The starting design is a 63-residue minibinder that lays two helices against a DUF2004 domain-containing protein.

Target sequence: MSDHADEVTRREHAARQAIKNGFDMEDEESGVAMFVAFHLEELAPDYWQARTGTPRPDPSAVLDVLELHGHWGEDDEMEYFDFTLPGGVTDYVISVHFDAKGKVAEISMES

Starting binder sequence: SEFEEEMAQFEKFREFLVRRFEARGVEPEEAERRAGRTVRFLMRRYAERYGLLEEFAPYLKPR

A model of the two together, with the target as the first chain:
């Protein structure tokens, strides 16, 4: 019981670190960059004020408000960890894929 | 409908990507192609996940 919960906690932390470490707004092919850029354009300044303390946050600040939406898939529901913005304001997620060794293999934007 | 709402969301995202590519200096025709490819990839994965491939089939073809 606690071993699974500990691994879920470890993977959530690893996923958040991987998202931050790989973050590059100049990367045209990055799902994280597309997610951030899209939502900065689409969501109202009041949303950002409430969540980040400014109506126009720096792109990296968006990553700090991500919440775990869920985890699912193979490996006892630990294959994918999906993150999104709080408040039910989007159907998009940043999805982190873990390989069979428990390492981050891919990060993508999904609908 | 849910399908129509999702298609509207994909179209909004496609238009956003076109603007983003153009802002970075990509030629308009190429920006359209790149945005279309990215959105079709997203639509295909969504359609696969929810069993909607038949409904999405007309929209998954490249231009």
């Amino acid at each position: 019981m606690s071993d699974h919960a500990d691994e879920v906690t470890r993977r959530e932390h690893a996923a958040r670190q991987a998202i931050k470490n790989g973050f590059d707004m100049e990367d045209e092919e990055s799902g994280v960059a597309m997610f951030v850029a899209f939502h900065l354009e689409e969501l109202a300044p009041d949303y950002w004020q409430a969540r980040t303390g400014t109506p126009r946050p720096d792109p990296s600040a968006v990553l700090d408000v991500l919440e775990l939406h869920g985890h699912w898939g193979e490996d006892d529901e630990m294959e994918y960890f999906d993150f999104t913005l709080p408040g039910g304001v989007t159907d998009y997620v940043i999805s982190v894929h873990f390989d069979a060794k428990g390492k981050v293999a891919e990060i993508s934007m999904e609908s | 409908s849910e399908f129509e709402e999702e298609m509207a969301q994909f179209e909004k995202f496609r238009e956003f990507l076109v603007r983003r590519f153009e802002a970075r200096g990509v030629e308009p025709e190429e920006a359209e192609r790149r945005a279309g490819r990215t959105v079709r990839f997203l639509m295909r994965r969504y359609a696969e996940r929810y069993g909607l491939l038949e409904e999405f089939a007309p929209y998954l073809k490249p231009r």

All structures and binding outcomes here are computed predictions, and none has been tested by experiment.

On the binder's first helix, Phe13, Phe16 and Leu17 cover a largely nonpolar patch formed by the target's Met34, Ala37, Phe38, Tyr92 and Met109. Acidic target residues surround this patch, and several pair with the binder's Lys12, Arg19, Arg24, Arg34 and Arg45. The second helix runs past target Met34 to Glu110 and Ser111. Each step makes a substitution in the template, meaning the best design so far.

## Step 1: Glu5Arg

Binder Glu5, early in the first helix, has no lasting contact with the target. As I read the prediction, Glu5Arg is a non-event for binding. The arginine forms a salt bridge with target Asp91, while binder Glu6 loses its hydrogen bond to target Ser111. The two changes may cancel, and the template stays.

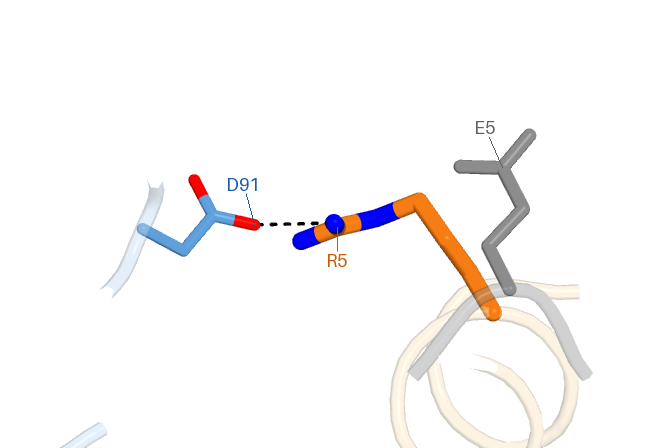
Glu5Arg near target Asp91, with the old side chain gray, the new one orange and target residues blue. In every panel, a dashed line is a polar contact in that particular model; a bond that most other predictions lack is treated as absent in the text.

## Step 2: Phe16Tyr

Binder Phe16 rests against Ala37, Phe38 and Glu41 on a target helix. Placed in the template, Phe16Tyr seems highly unfavorable to predicted binding and is set aside. The variant cannot be positioned reliably, so its contacts are unknown. Tyrosine adds only a hydroxyl, which suggests that the site lacks either room or a partner for that group.

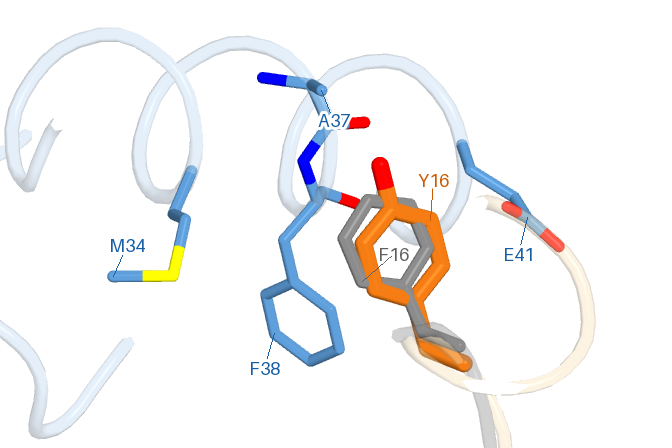
Phe16Tyr with target Met34, Ala37, Phe38 and Glu41.

## Step 3: Arg24Phe

Arg24, late in the binder's first helix, meets a target loop. It hydrogen-bonds to the backbone of Met25 and Glu26, lies against Glu26 and Glu28, and forms a salt bridge with Glu26. The computed outcome of Arg24Phe is improved engagement, and the variant becomes the template.

The ring keeps the packing but gives up the polar bonds. Binder Arg20 now reaches target Ala33 and binder Arg34 pairs with target Glu29, although the binder's Phe13 and Arg45 lose some packing. Covering this loop may matter more than pairing with its charge from here.

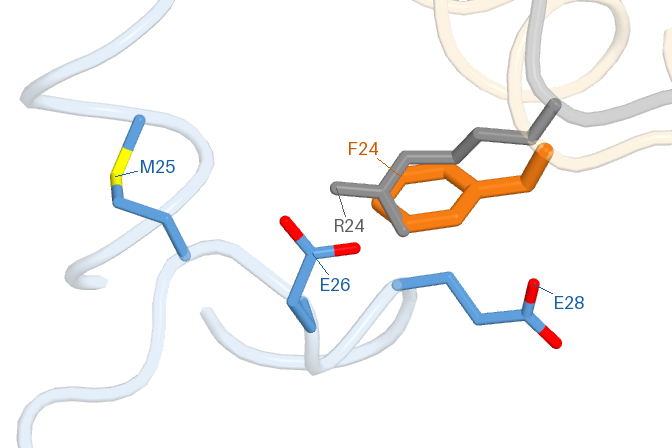
Arg24Phe beside target Met25, Glu26 and Glu28.

## Step 4: Phe41Arg

Phe41, on the binder's second helix, only grazes target Glu110. The Phe41Arg variant is predicted to perform better than the template and replaces it. Arginine forms a salt bridge with Glu110 and a hydrogen bond to the backbone of target Met109, so a long, positive donor probably suits this strand better than a ring. Binder Phe21 and Leu42 also gain packing, while binder Tyr46 loses its packing against target Ser111.

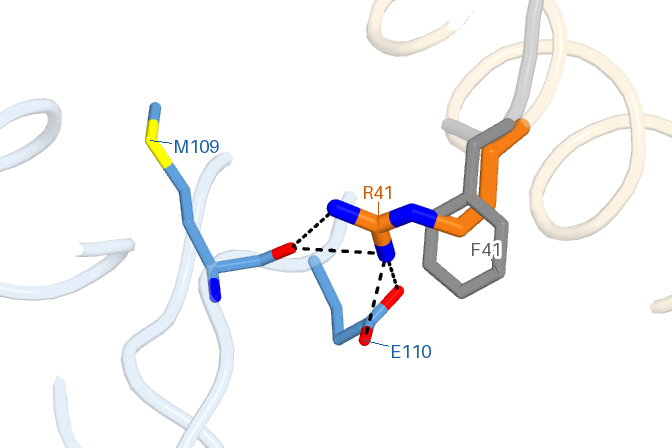
Phe41Arg with target Met109 and Glu110.

## Step 5: Glu6Arg

Binder Glu6, on the first helix, holds its negative charge close to that of target Asp91. With Glu6Arg, predicted affinity is simply retained, and the template stands. Arginine lies against Asp91 and forms a salt bridge with it. Turning repulsion into attraction looks helpful, so the contacts do not explain the flat result.

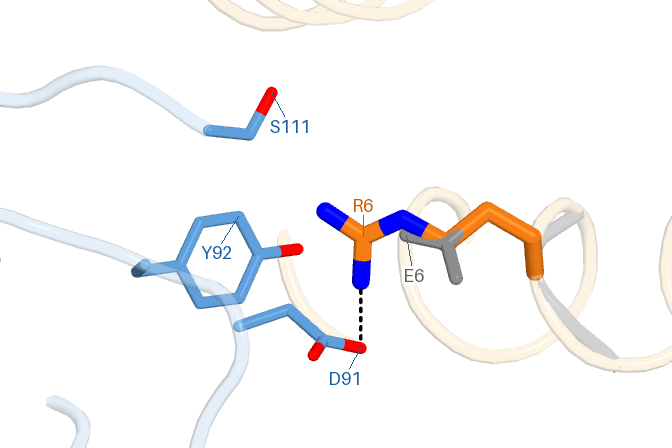
Glu6Arg near target Asp91, Tyr92 and Ser111.

## Step 6: Phe16Glu

This substitution puts an acid in place of the binder ring that covers target Ala37, Phe38 and Glu41. Once Phe16Glu is made, the modelled interaction is severely undermined, so Phe16 stays. No dependable binding arrangement emerges. Glutamate probably sacrifices nonpolar packing and may repel Glu41. Together with the tyrosine result, this suggests poor tolerance of polar groups here.

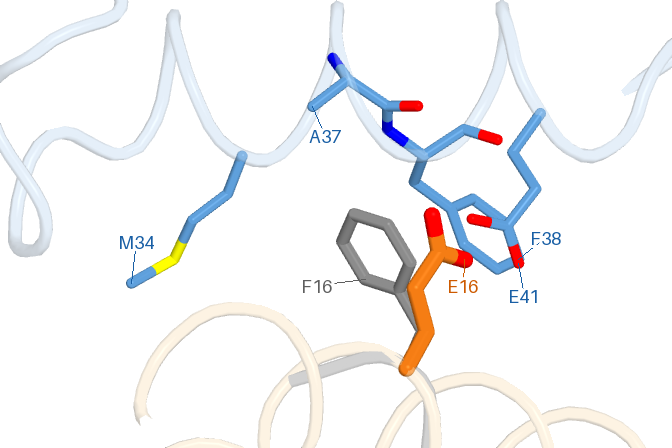
Phe16Glu laid onto the earlier design's pose, with target Met34, Ala37, Phe38 and Glu41.

## Step 7: Arg20Phe

Binder Arg20, on the first helix, hydrogen-bonds to the backbone of target Met25 and touches target Ala33. I read Arg20Phe as a loss for predicted binding, and it is dropped. The ring spreads over target Glu28, Ala33, Met34 and Ala37, and contacts appear elsewhere too, but the backbone bond goes, as does binder Lys12's packing on target Glu42. Broader contact apparently fails to repay the loss of a polar anchor.

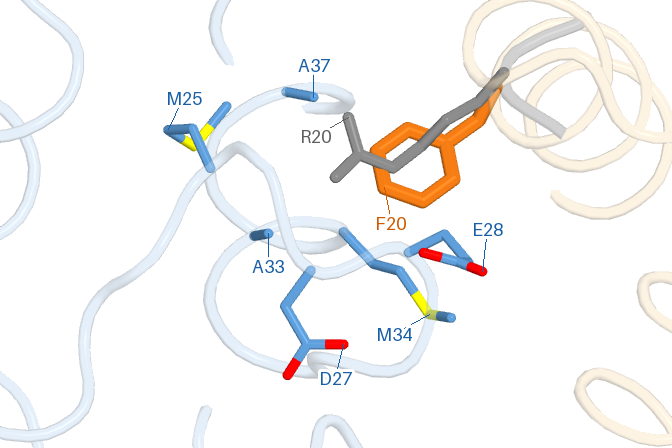
Arg20Phe among target Met25, Glu28, Ala33, Met34 and Ala37.

## Step 8: Gln9Glu

Gln9, on the binder's first helix, leans on target Tyr92. In the template, Gln9Glu appears inconsequential for computed binding and is not kept. Glutamate only brushes Tyr92, which suggests that this packing contributes little.

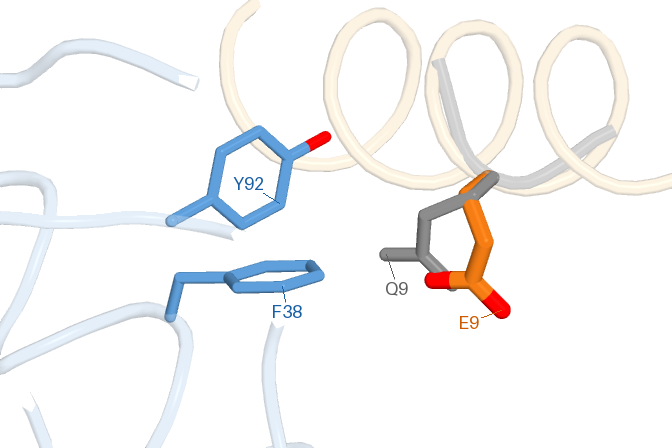
Gln9Glu with target Phe38 and Tyr92.

## Step 9: Arg49Ser

Binder Arg49, on the second helix, donates a hydrogen bond to the backbone of target Ser111. The predicted outcome of Arg49Ser is no change in engagement, and arginine stays. The short serine makes no persistent contact, so that bond seems dispensable, perhaps because water can replace it.

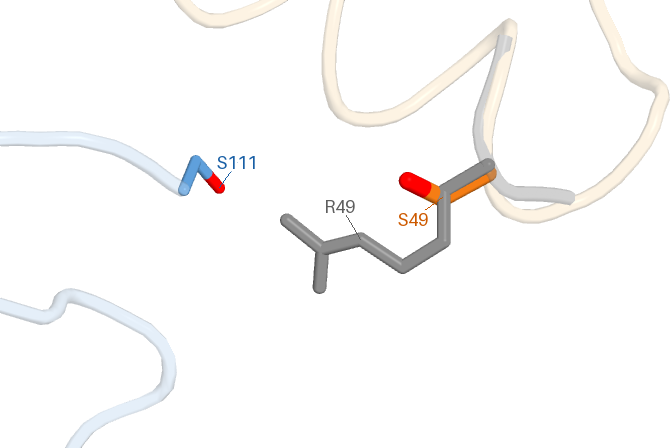
Arg49Ser near target Ser111.

## Step 10: Glu6Lys

The template still has Glu6 next to the like charge of target Asp91. The Glu6Lys variant performs better in the prediction and becomes the new template.

Lysine forms both a salt bridge with Asp91 and a hydrogen bond to target Ser111. The binder's Gln9, Tyr46 and Arg49 gain contacts with target Asp91, Ser111 and Trp72 respectively, while binder Phe21 leaves target Met34. Since arginine also paired with Asp91 without benefit, the gain probably depends on how lysine fits between its partners as well as on charge.

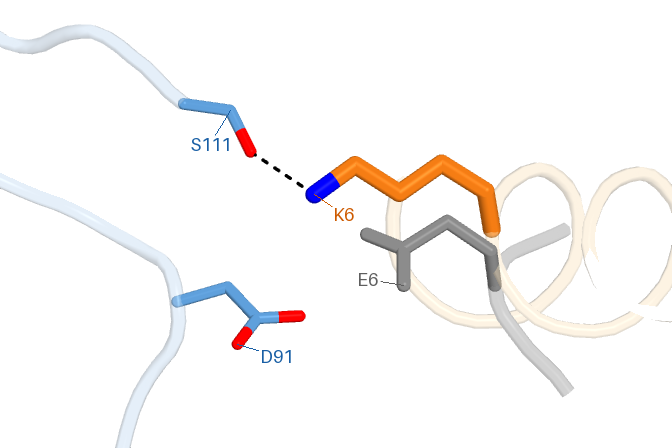
Glu6Lys with target Asp91 and Ser111.

## Step 11: Tyr50Phe

Binder Tyr50, on the second helix, has only glancing contact with target Ser111. Tyr50Phe leaves expected affinity where it was, and the template is unchanged. Phenylalanine is just as marginal, so the hydroxyl seems to do little at the interface.

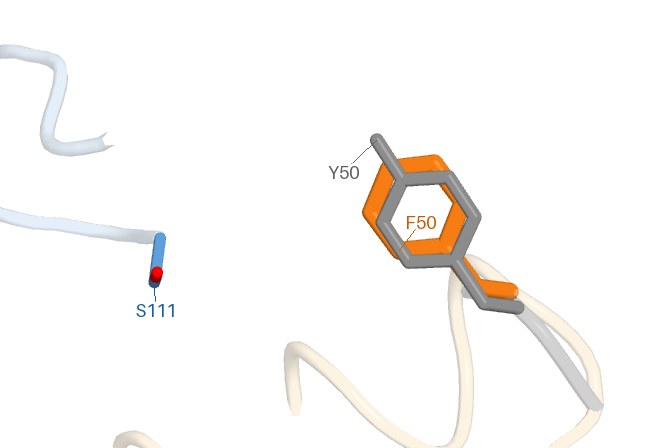
Tyr50Phe near target Ser111.

## Step 12: Tyr46His

One helical turn earlier, binder Tyr46 sits against target Ser111. Once Tyr46His is made, the modelled interaction is preserved, and the template keeps tyrosine. The smaller ring scarcely reaches Ser111, while binder Arg45 settles against target Glu110. Either the lost contact is minor or the new one offsets it.

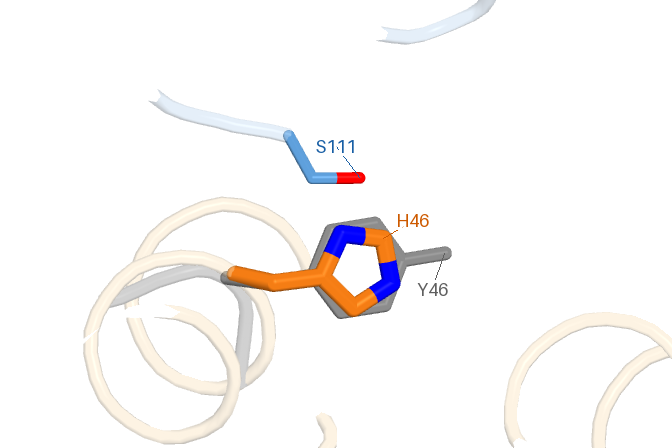
Tyr46His beside target Ser111.

## Step 13: Phe24Met

Binder Phe24 covers Glu26 and Glu28 in the target loop. To my eye, Phe24Met makes no difference to predicted binding, so Phe24 remains. Methionine covers the same residues, while binder Arg20 loses packing and binder Arg45 gains some. A sizeable nonpolar side chain seems sufficient here, aromatic or not.

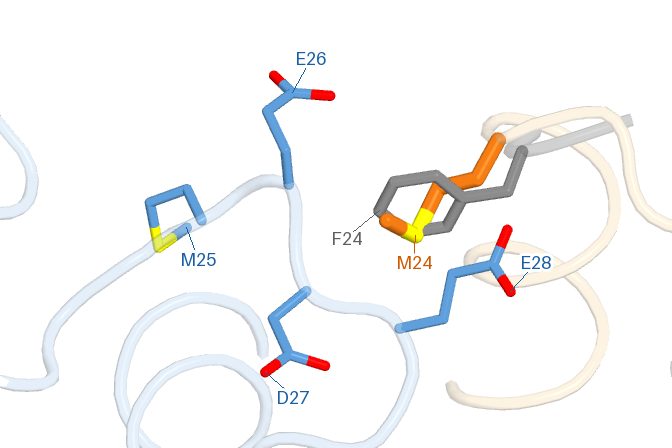
Phe24Met with target Met25, Glu26, Asp27 and Glu28.

## Step 14: Tyr46Phe

This substitution removes the hydroxyl from the binder ring that rests on target Ser111. Tyr46Phe seems immaterial to computed binding and is not carried forward. Phenylalanine maintains the contact, and binder Arg45 again moves against target Glu110. As with histidine, the tyrosine hydroxyl appears unnecessary.

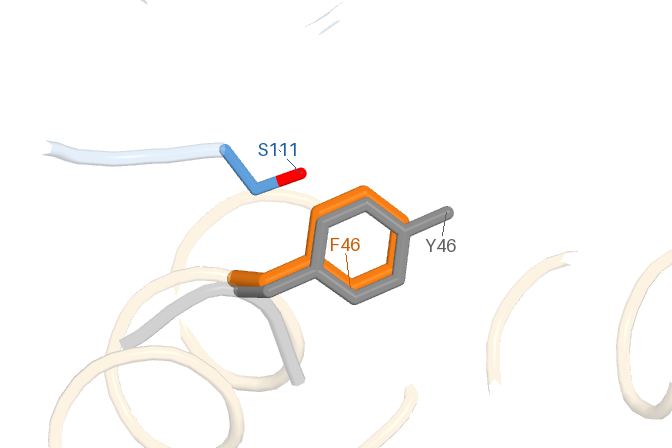
Tyr46Phe beside target Ser111.

## Step 15: Lys6Tyr

Binder Lys6 links target Asp91 and Ser111. The predicted outcome of Lys6Tyr is a loss of engagement, so lysine stays. Tyrosine hardly reaches Asp91 and makes neither polar bond. Their loss likely outweighs the contacts gained by binder Phe21 with target Met34 and by binder Arg45 with target Trp72 and Asp82.

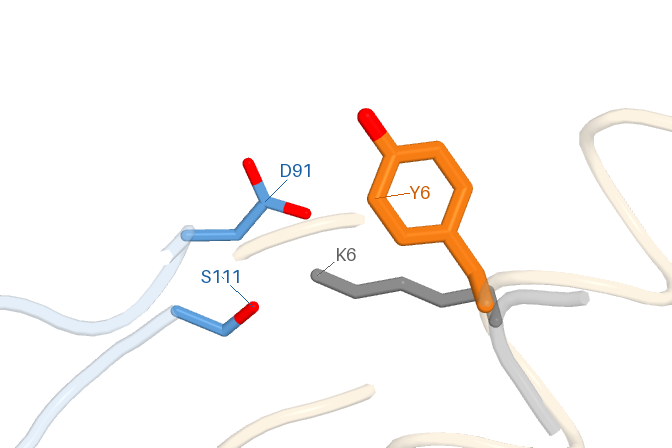
Lys6Tyr with target Asp91 and Ser111.

## Step 16: Phe21Asn

Phe21, on the binder's first helix, lies against target Glu28. The Phe21Asn variant is predicted to perform on par with the template, which stands. Asparagine only skims Glu28, but binder Arg20 shifts from target Met25 and Ala33 to bond with the backbone of Asp27 and Glu28. That new hold on the loop may compensate, even though binder Arg34 loses its salt bridge to target Glu29.

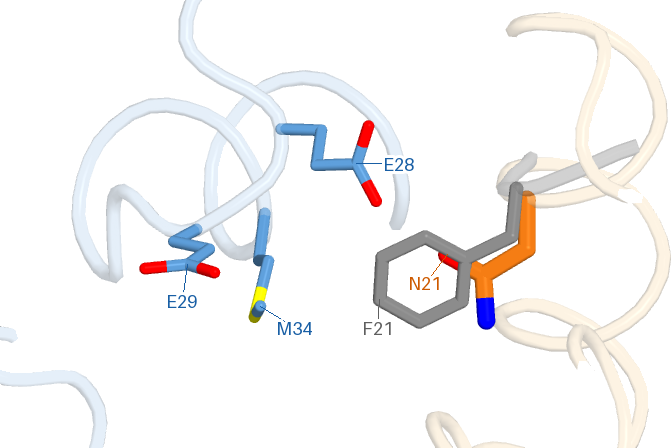
Phe21Asn near target Glu28, Glu29 and Met34.

## Step 17: Leu42Lys

Binder Leu42, on the second helix, nestles against target Glu110. With Leu42Lys, predicted affinity is greatly diminished, and leucine is kept. Lysine touches target Met109 and hydrogen-bonds to its backbone, without pairing with Glu110. Binder Lys6 and Arg34 lose their salt bridges to target Asp91 and Glu29, and binder Phe10 leaves target Ser111. A charge at the edge of the nonpolar patch may disturb how both helices sit.

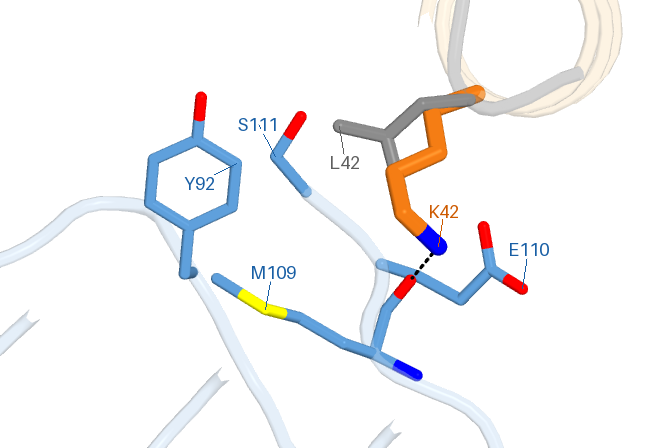
Leu42Lys among target Tyr92, Met109, Glu110 and Ser111.

## Step 18: Lys12Met

Binder Lys12, on the first helix, lies along target Glu42 and forms a salt bridge with it. Once Lys12Met is made, the computed interaction is preserved, and the template stays. Methionine has only faint contact with target Phe38 and Glu42, so this peripheral salt bridge probably adds little.

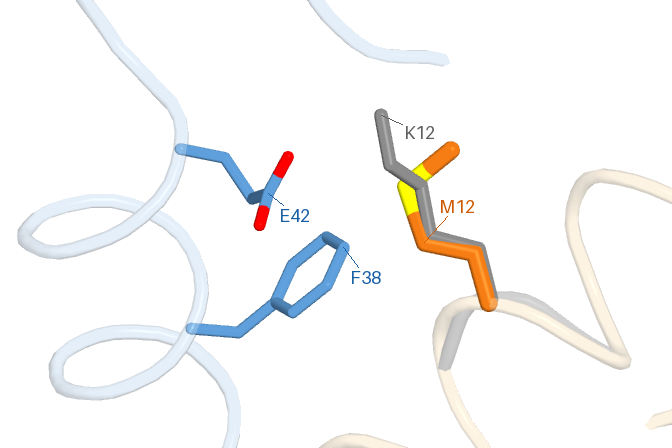
Lys12Met with target Phe38 and Glu42.

## What this target wants from a binder

The best design in the series carries Glu6Lys/Arg24Phe/Phe41Arg. It ranks far above the start in predicted binding, and its interface is modelled with confidence.

Final binder sequence: SEFEEKMAQFEKFREFLVRRFEAFGVEPEEAERRAGRTVRRLMRRYAERYGLLEEFAPYLKPR

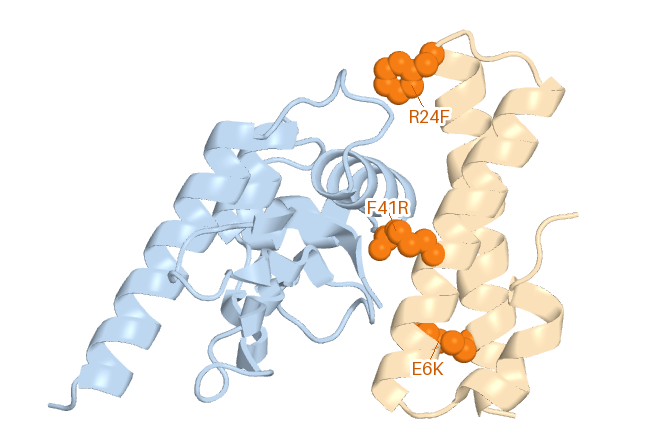
The final complex, with the target pale blue, the binder pale orange and the side chains from Glu6Lys/Arg24Phe/Phe41Arg as orange spheres.

The predictions favor a nonpolar center bordered by well-placed positive side chains. In the binder, they favor keeping Phe16 against the target helix and Leu42 against the target strand. Binder Phe13 and Leu17 also cover the central patch, although no substitution tests them.

Around that center, they favor Lys6 between target Asp91 and Ser111, Arg41 at target Met109 and Glu110, and Arg20 as a donor to the backbone of the target's acidic loop. At binder position 24, phenylalanine or methionine suits that same loop. Binder positions 5, 9, 12, 21, 46, 49 and 50 tolerate the single substitutions tried.

The predictions argue against a hydroxyl or an acid at binder position 16, lysine at 42, and aromatic replacements for Lys6 or Arg20. Although the target surface is acidic, added positive charge is expected to help only where the side chain also fits.